# Shaping a nanobody against ribosomal protein uS8c

The starting design is a nanobody that uses all three of its binding loops (CDRs) and part of its framework to cover strands and loops of its target, the small ribosomal subunit protein uS8c from Gnetum parvifolium. All structures and binding effects here are computed, not measured.

Target sequence: MDTITNLITSIKNAYMVKKQTVRVNATRINENFGRILLQEGFIRNIREHKDGQKFFLIFTLKYRKRGEKIITLKRISRPGWRIYSDFPKIPKVLGGMGIVILFTSQGIMTDREARKKKIGGELLCFVW

Starting nanobody: EVQLVESGGGLVQAGGSLRLSCVASGITISDDILAWYRQPPGNERDWVATIVDGTTFYADSVKGRFTVSRDNAKNTLYLQMNSLEPEDTATYYCWDLDYNIWGQGTLVTVSS

Numbering is sequential rather than by an antibody scheme, and residues belong to the nanobody unless marked as the target's.

In CDR1, the Asp31 backbone hydrogen-bonds to target Lys74, while Ile33 rests against that lysine and target Phe126. In CDR2, Thr50 and Phe57 meet target Leu94, and Val52 meets target Trp128. CDR3 reaches from target Lys74 and Trp81 to target Pro91, with the framework's Tyr37, Trp47 and Trp102 filling out the interface. Each mutant is made from the best design so far, called the parent sequence.

## Mutant 1

With valine in place of Asp31 and serine in place of Ile33, would binding suffer?

Prediction: Yes, severely. No reliable bound structure emerges. Serine probably gives up the packing against target Lys74 and Phe126, though losing the negative charge at 31 may also matter.

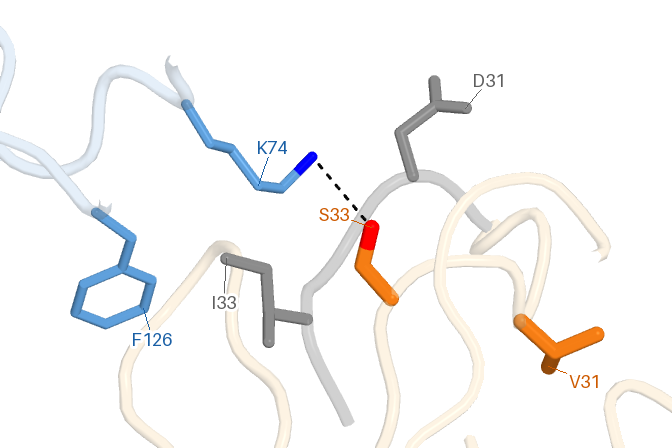
Ser33 and Val31 near target Lys74 and Phe126, with old side chains gray, new ones orange and target residues blue. Only one of the repeated predictions is pictured each time, with dashes for its possible hydrogen bonds; the text goes by what most predictions agree on, which may be fewer bonds.

## Mutant 2

Do valine in place of Ile33, aspartate in place of Gly54 and phenylalanine in place of Tyr99 improve the fit?

Prediction: Yes, binding improves, and this becomes the parent sequence. The shorter Val33 still meets target Lys74 and Phe126. Phe99 sheds a hydroxyl but stays against target Trp81, and position 54 makes no lasting contact either way. These unchanged contacts do not explain the gain.

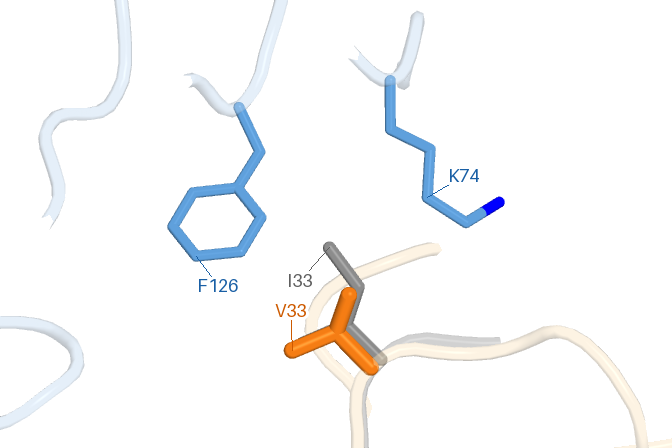
Valine in place of Ile33, beside target Lys74 and Phe126.

## Mutant 3

Would histidine in place of Val33, valine in place of Phe99 and lysine in place of Asn100 be preferred?

Prediction: No, the parent binds far better. The mutant cannot be placed with confidence. Asn100 normally hydrogen-bonds to the backbone of target Tyr84 and touches target Leu123, where a long, charged lysine may fit poorly. The other replacements also alter hydrophobic contacts.

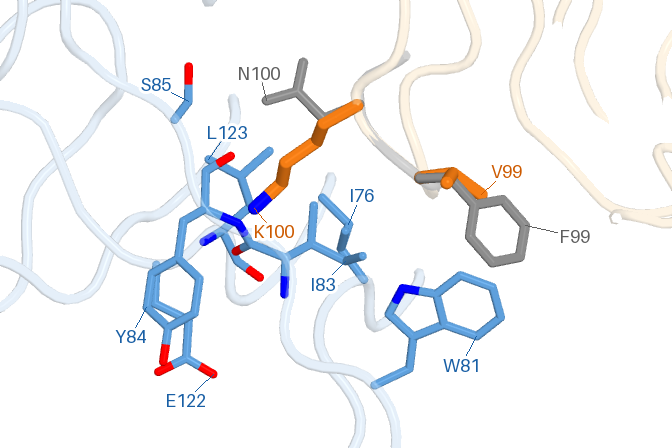
Lys100 and Val99 laid onto the parent's pose, near target Trp81, Tyr84 and Leu123.

## Mutant 4

Do valine in place of Thr50, glutamine in place of Asp53 and serine in place of Asp98 make a weaker or stronger partner?

Prediction: Much weaker, it appears, with no clear binding mode. Serine cannot form Asp98's salt bridge to target Lys74. That is a plausible cause, though the CDR2 changes may contribute.

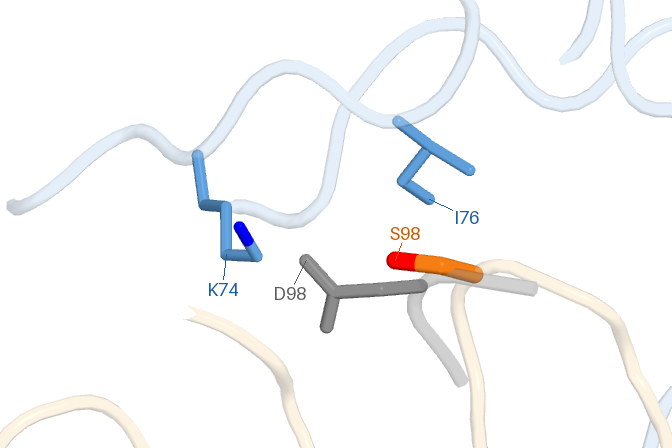
Serine in place of Asp98, near target Lys74 and Ile76.

## Mutant 5

Would binding suffer with isoleucine in place of Val52, valine in place of Trp95 and methionine in place of Phe99?

Prediction: Yes, greatly, and the complex becomes uncertain. Trp95 spreads its broad ring over target Pro91 and Val93, which valine is probably too small to cover. Target Trp81 also loses its aromatic partner.

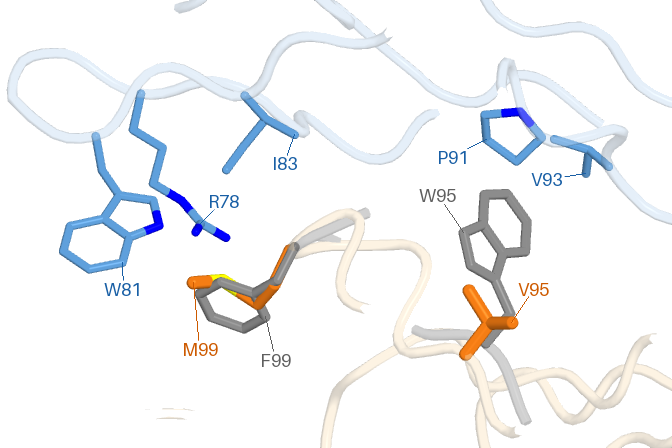
Met99 and Val95 near target Trp81, Pro91 and Val93.

## Mutant 6

Do glutamine in place of Phe57 and threonine in place of Asn100 improve complementarity?

Prediction: No, binding worsens sharply, leaving no convincing arrangement. Polar glutamine may cover target Leu94 poorly, and threonine may not reach the backbone of target Tyr84.

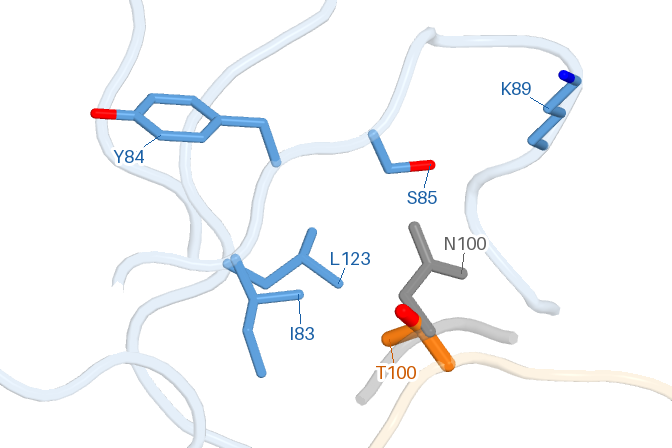
Threonine in place of Asn100, near target Tyr84 and Leu123.

## Mutant 7

Would leucine in place of Val33, lysine in place of Phe57 and aspartate in place of Asn100 beat the parent sequence?

Prediction: No, the parent binds much better. The mutant's placement is unresolved. Among the possible causes, aspartate has asparagine's shape but lacks its hydrogen-bond donor, and it brings a charge beside target Leu123.

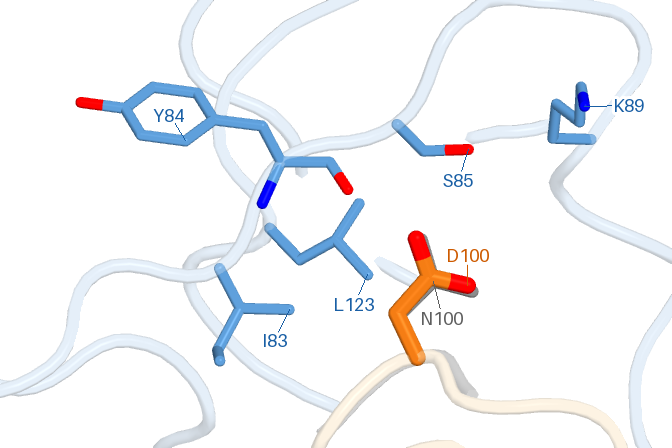
Aspartate in place of Asn100, laid onto the parent's pose near target Tyr84 and Leu123.

## Mutant 8

Is the nanobody weaker or stronger with leucine in place of Val33, lysine in place of Phe57 and histidine in place of Phe99?

Prediction: Weaker, it seems. Leu33 keeps target Phe126 but trades target Lys74 for target Val93. Lys57 still touches target Leu94, and His99 target Trp81. The loss is milder than in mutant 7, suggesting that His99 costs less than Asp100.

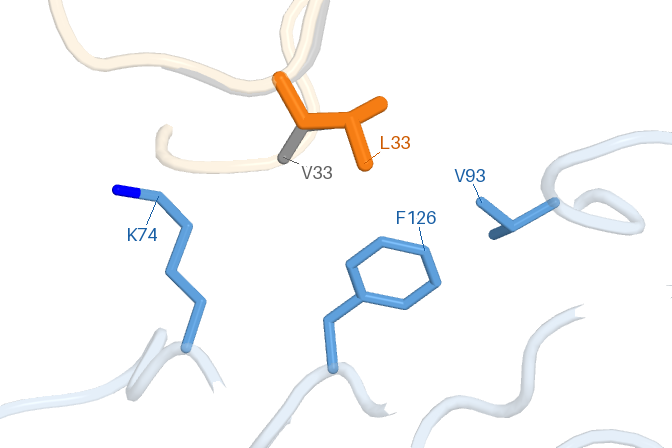
Leucine in place of Val33, with target Lys74, Val93 and Phe126.

## Mutant 9

Would serine in place of Thr55, lysine in place of Phe57 and histidine in place of Phe99 hurt binding?

Prediction: No, it holds about steady, and the parent sequence stays. Lys57 shifts to target Met97, which Ser55 grazes. His99 keeps a ring against target Trp81, and Leu97 gains target Val100. The difference from mutant 8 could reflect keeping Val33, adding Ser55 or both.

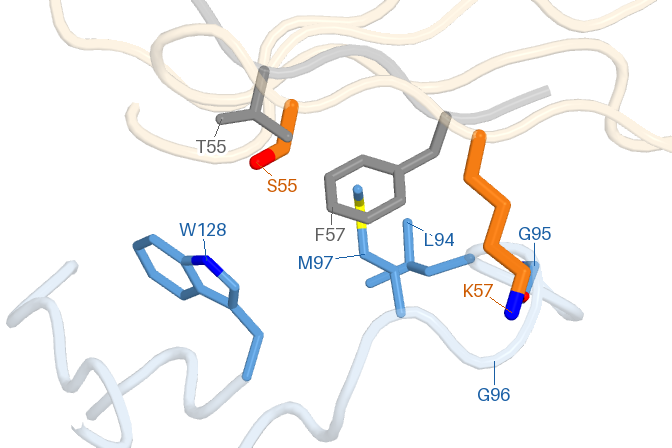
Lys57 and Ser55 near target Leu94 and Met97.

## Mutant 10

Do isoleucine in place of Thr50, serine in place of Asp53 and tyrosine in place of Phe99 improve the interface?

Prediction: No, binding is far worse, with no dependable structure. Isoleucine may crowd target Leu94. Tyr99 sits against target Trp81 in the starting design, so its ring can fit, though its hydroxyl may carry a cost.

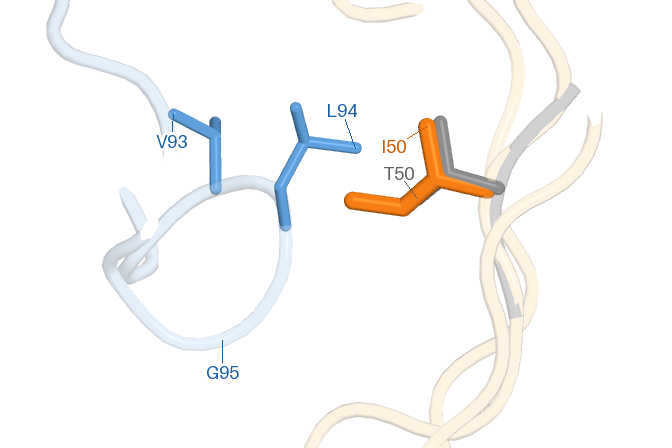
Isoleucine in place of Thr50, laid onto the parent's pose near target Leu94.

## Mutant 11

Would tyrosine in place of Ile27, isoleucine in place of Trp95 and valine in place of Leu97 be preferred?

Prediction: No, the parent is far ahead, and the mutant finds no definite position. Ile27 only brushes target Trp81. The likelier cause is shrinking Trp95 over target Pro91, and Leu97 over target Ile76 and Phe126.

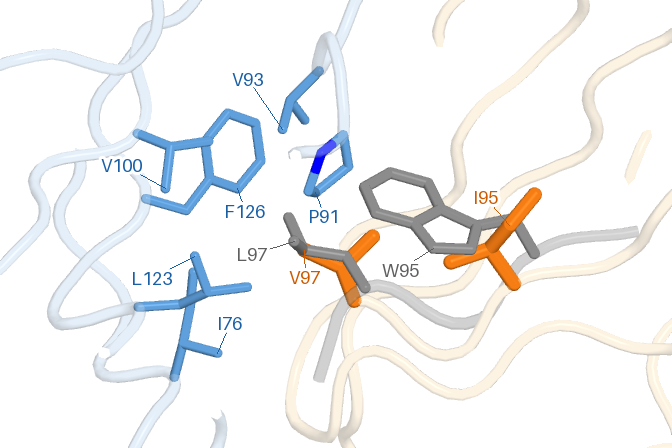
Val97 and Ile95 near target Ile76, Pro91, Val93 and Phe126.

## Mutant 12

Do tyrosine in place of Val52 and glycine in place of Phe99 weaken or strengthen binding?

Prediction: They appear to weaken it greatly, leaving the geometry in doubt. Glycine offers target Trp81 no side chain and may loosen CDR3, while tyrosine may be too bulky beside target Trp128.

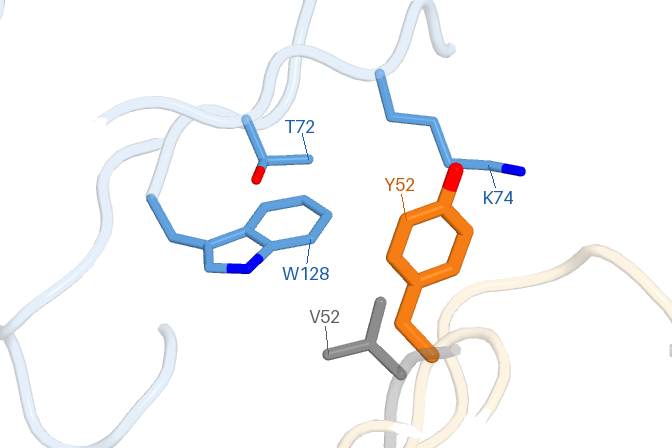
Tyrosine in place of Val52, near target Lys74 and Trp128.

## Mutant 13

With tyrosine in place of Leu97 and histidine in place of Asn100, would binding suffer?

Prediction: Yes, badly, and no trustworthy complex results. Tyrosine may overfill Leu97's hydrophobic site by target Ile76 and Phe126, though this pair alone cannot separate the two effects.

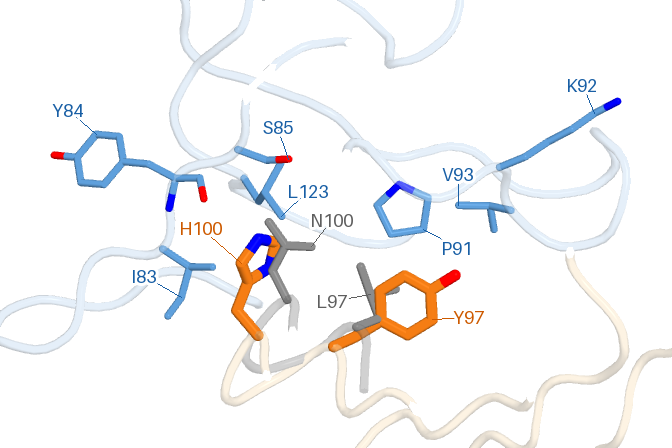
Tyr97 and His100 near target Tyr84, Val93 and Leu123.

## Mutant 14

Do tryptophan in place of Thr50, tyrosine in place of Trp95 and aspartate in place of Asn100 improve complementarity?

Prediction: No, binding falls steeply, with no settled orientation. Tryptophan may clash with target Leu94, tyrosine offers target Pro91 a smaller ring, and Asp100 again removes a hydrogen-bond donor.

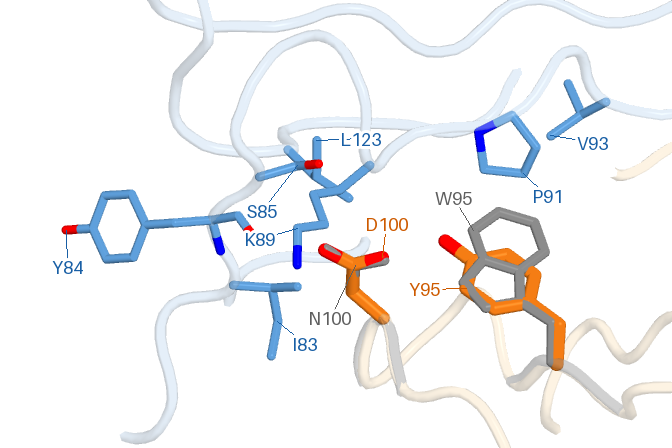
Asp100 and Tyr95 laid onto the parent's pose, near target Tyr84, Pro91 and Val93.

## Mutant 15

Would leucine in place of Val52 and histidine in place of Asn100 be preferred over the parent?

Prediction: Yes, this binds better and becomes the parent sequence. Leu52 meets target Phe126 instead of target Trp128. His100 exchanges the hydrogen bond to target Tyr84 for one to target Ser85, and nestles against target Lys89, Ile90 and Leu123. Trp102 gains a hydrogen bond to the backbone of target Lys89, and Asp98 adds packing against target Lys74.

Either replacement could drive the gain. Since histidine fits here, Tyr97 looks the likelier problem in mutant 13.

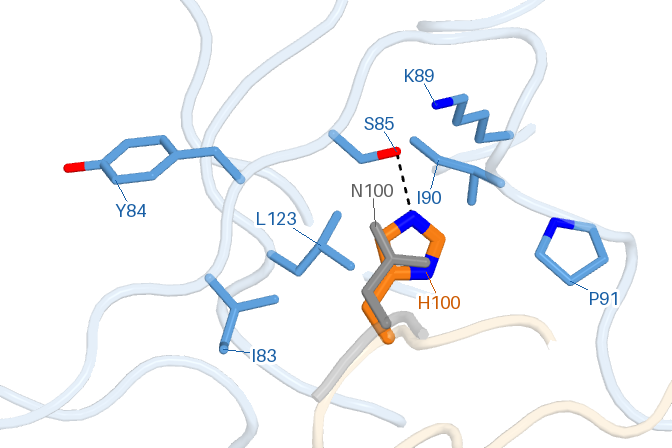
Histidine in place of Asn100, among target Ser85, Lys89, Ile90 and Leu123.

## Mutant 16

Do valine in place of Leu97 and isoleucine in place of His100 make a weaker or stronger partner?

Prediction: Far weaker, apparently, with no credible placement. Isoleucine's side chain cannot hydrogen-bond to target Ser85, and valine may be too short to span target Ile76, Val93 and Phe126.

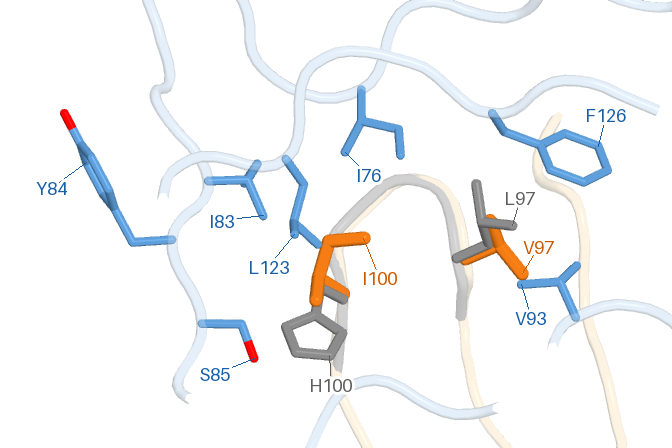
Ile100 and Val97 laid onto the parent's pose, near target Ile76, Ser85 and Phe126.

## Mutant 17

Would binding suffer with phenylalanine in place of Trp95 and glutamine in place of Asp98?

Prediction: Yes, it would. Phe95 keeps target Pro91 but loses target Val93, and neutral Gln98 only skims target Lys74 and nearby residues. His100 loses target Ile90, and Trp102 its hydrogen bond. Asp53 takes over the salt bridge to target Lys74, apparently without making up the difference.

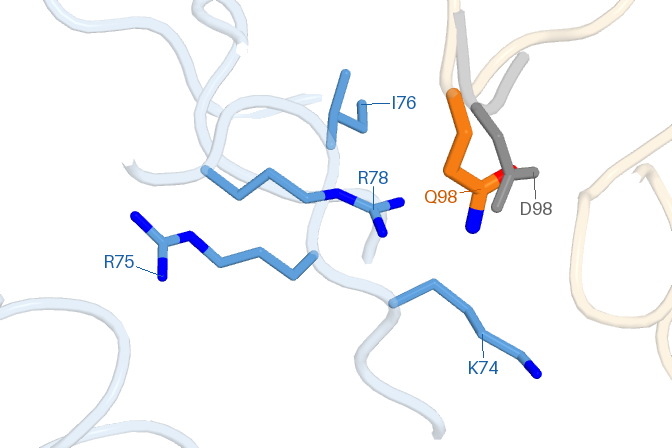
Glutamine in place of Asp98, near target Lys74, Arg75, Ile76 and Arg78.

## Mutant 18

Do alanine in place of Leu52 and leucine in place of Phe99 improve the fit?

Prediction: No, binding is much worse and its geometry unclear. Alanine probably falls short of target Phe126, while leucine lacks a flat face for target Trp81.

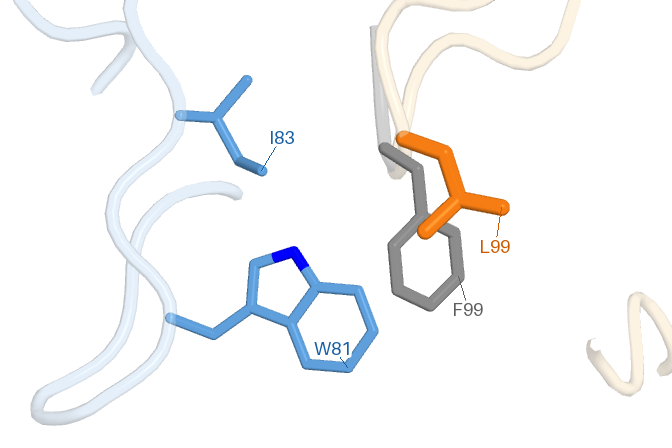
Leucine in place of Phe99, near target Trp81 and Ile83.

## Mutant 19

Would isoleucine in place of Val33 and tyrosine in place of Phe99 be preferred?

Prediction: No, the parent binds far better, and the mutant cannot be reliably positioned. Both residues fit in the starting design, so context seems to matter. Perhaps Ile33 now crowds Leu52 at target Phe126.

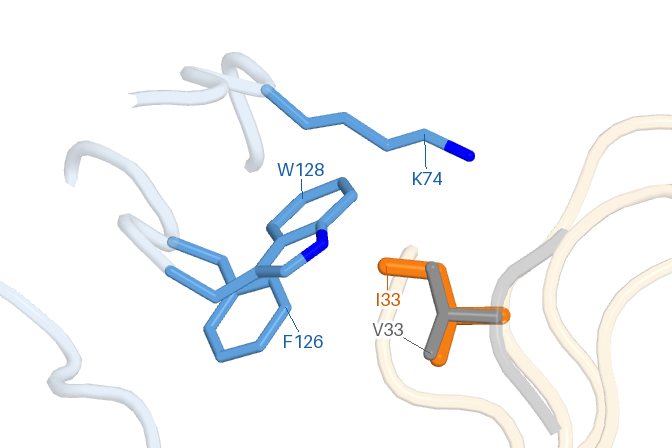
Isoleucine in place of Val33, near target Lys74, Phe126 and Trp128.

## The resulting design

The best design is mutant 15, predicted to bind far better than the start, with moderate confidence in its interface. It carries Val33, Asp54 and Phe99 from mutant 2, plus Leu52 and His100.

Final sequence: EVQLVESGGGLVQAGGSLRLSCVASGITISDDVLAWYRQPPGNERDWVATILDDTTFYADSVKGRFTVSRDNAKNTLYLQMNSLEPEDTATYYCWDLDFHIWGQGTLVTVSS

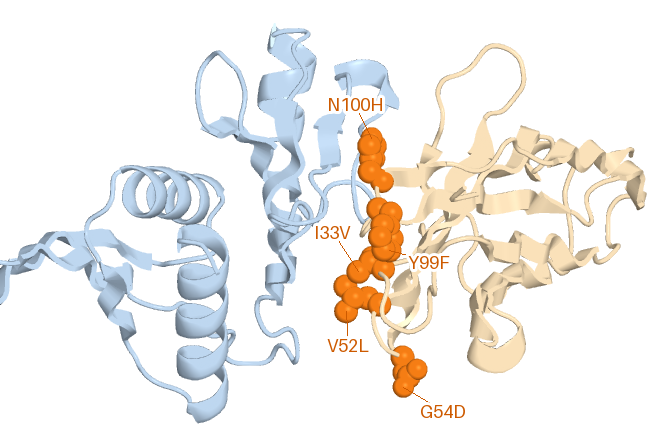
The final complex, with the target pale blue, the nanobody pale orange and side chains that differ from the start as orange spheres.

## What this target wants

The predictions favor closely sized hydrophobic side chains: broad Trp95 over target Pro91 and Val93; Val33, Leu52 and Leu97 around target Phe126; and an aromatic ring at 99, preferably phenylalanine, against target Trp81. Small Thr50 joins Trp47 and Phe57 at target Leu94, although position 57 can accept lysine in some settings. They also favor polar anchors: Asp98 for target Lys74, His100 for target Ser85, and Tyr37 and Trp102 for the target backbone.

Because every mutant combines replacements, the cautions are inferences. The predictions disfavor shrinking 95, 97 or 99, adding bulk at 33, 50 or 97, removing the charge at 98, and placing lysine, aspartate, threonine or isoleucine at 100.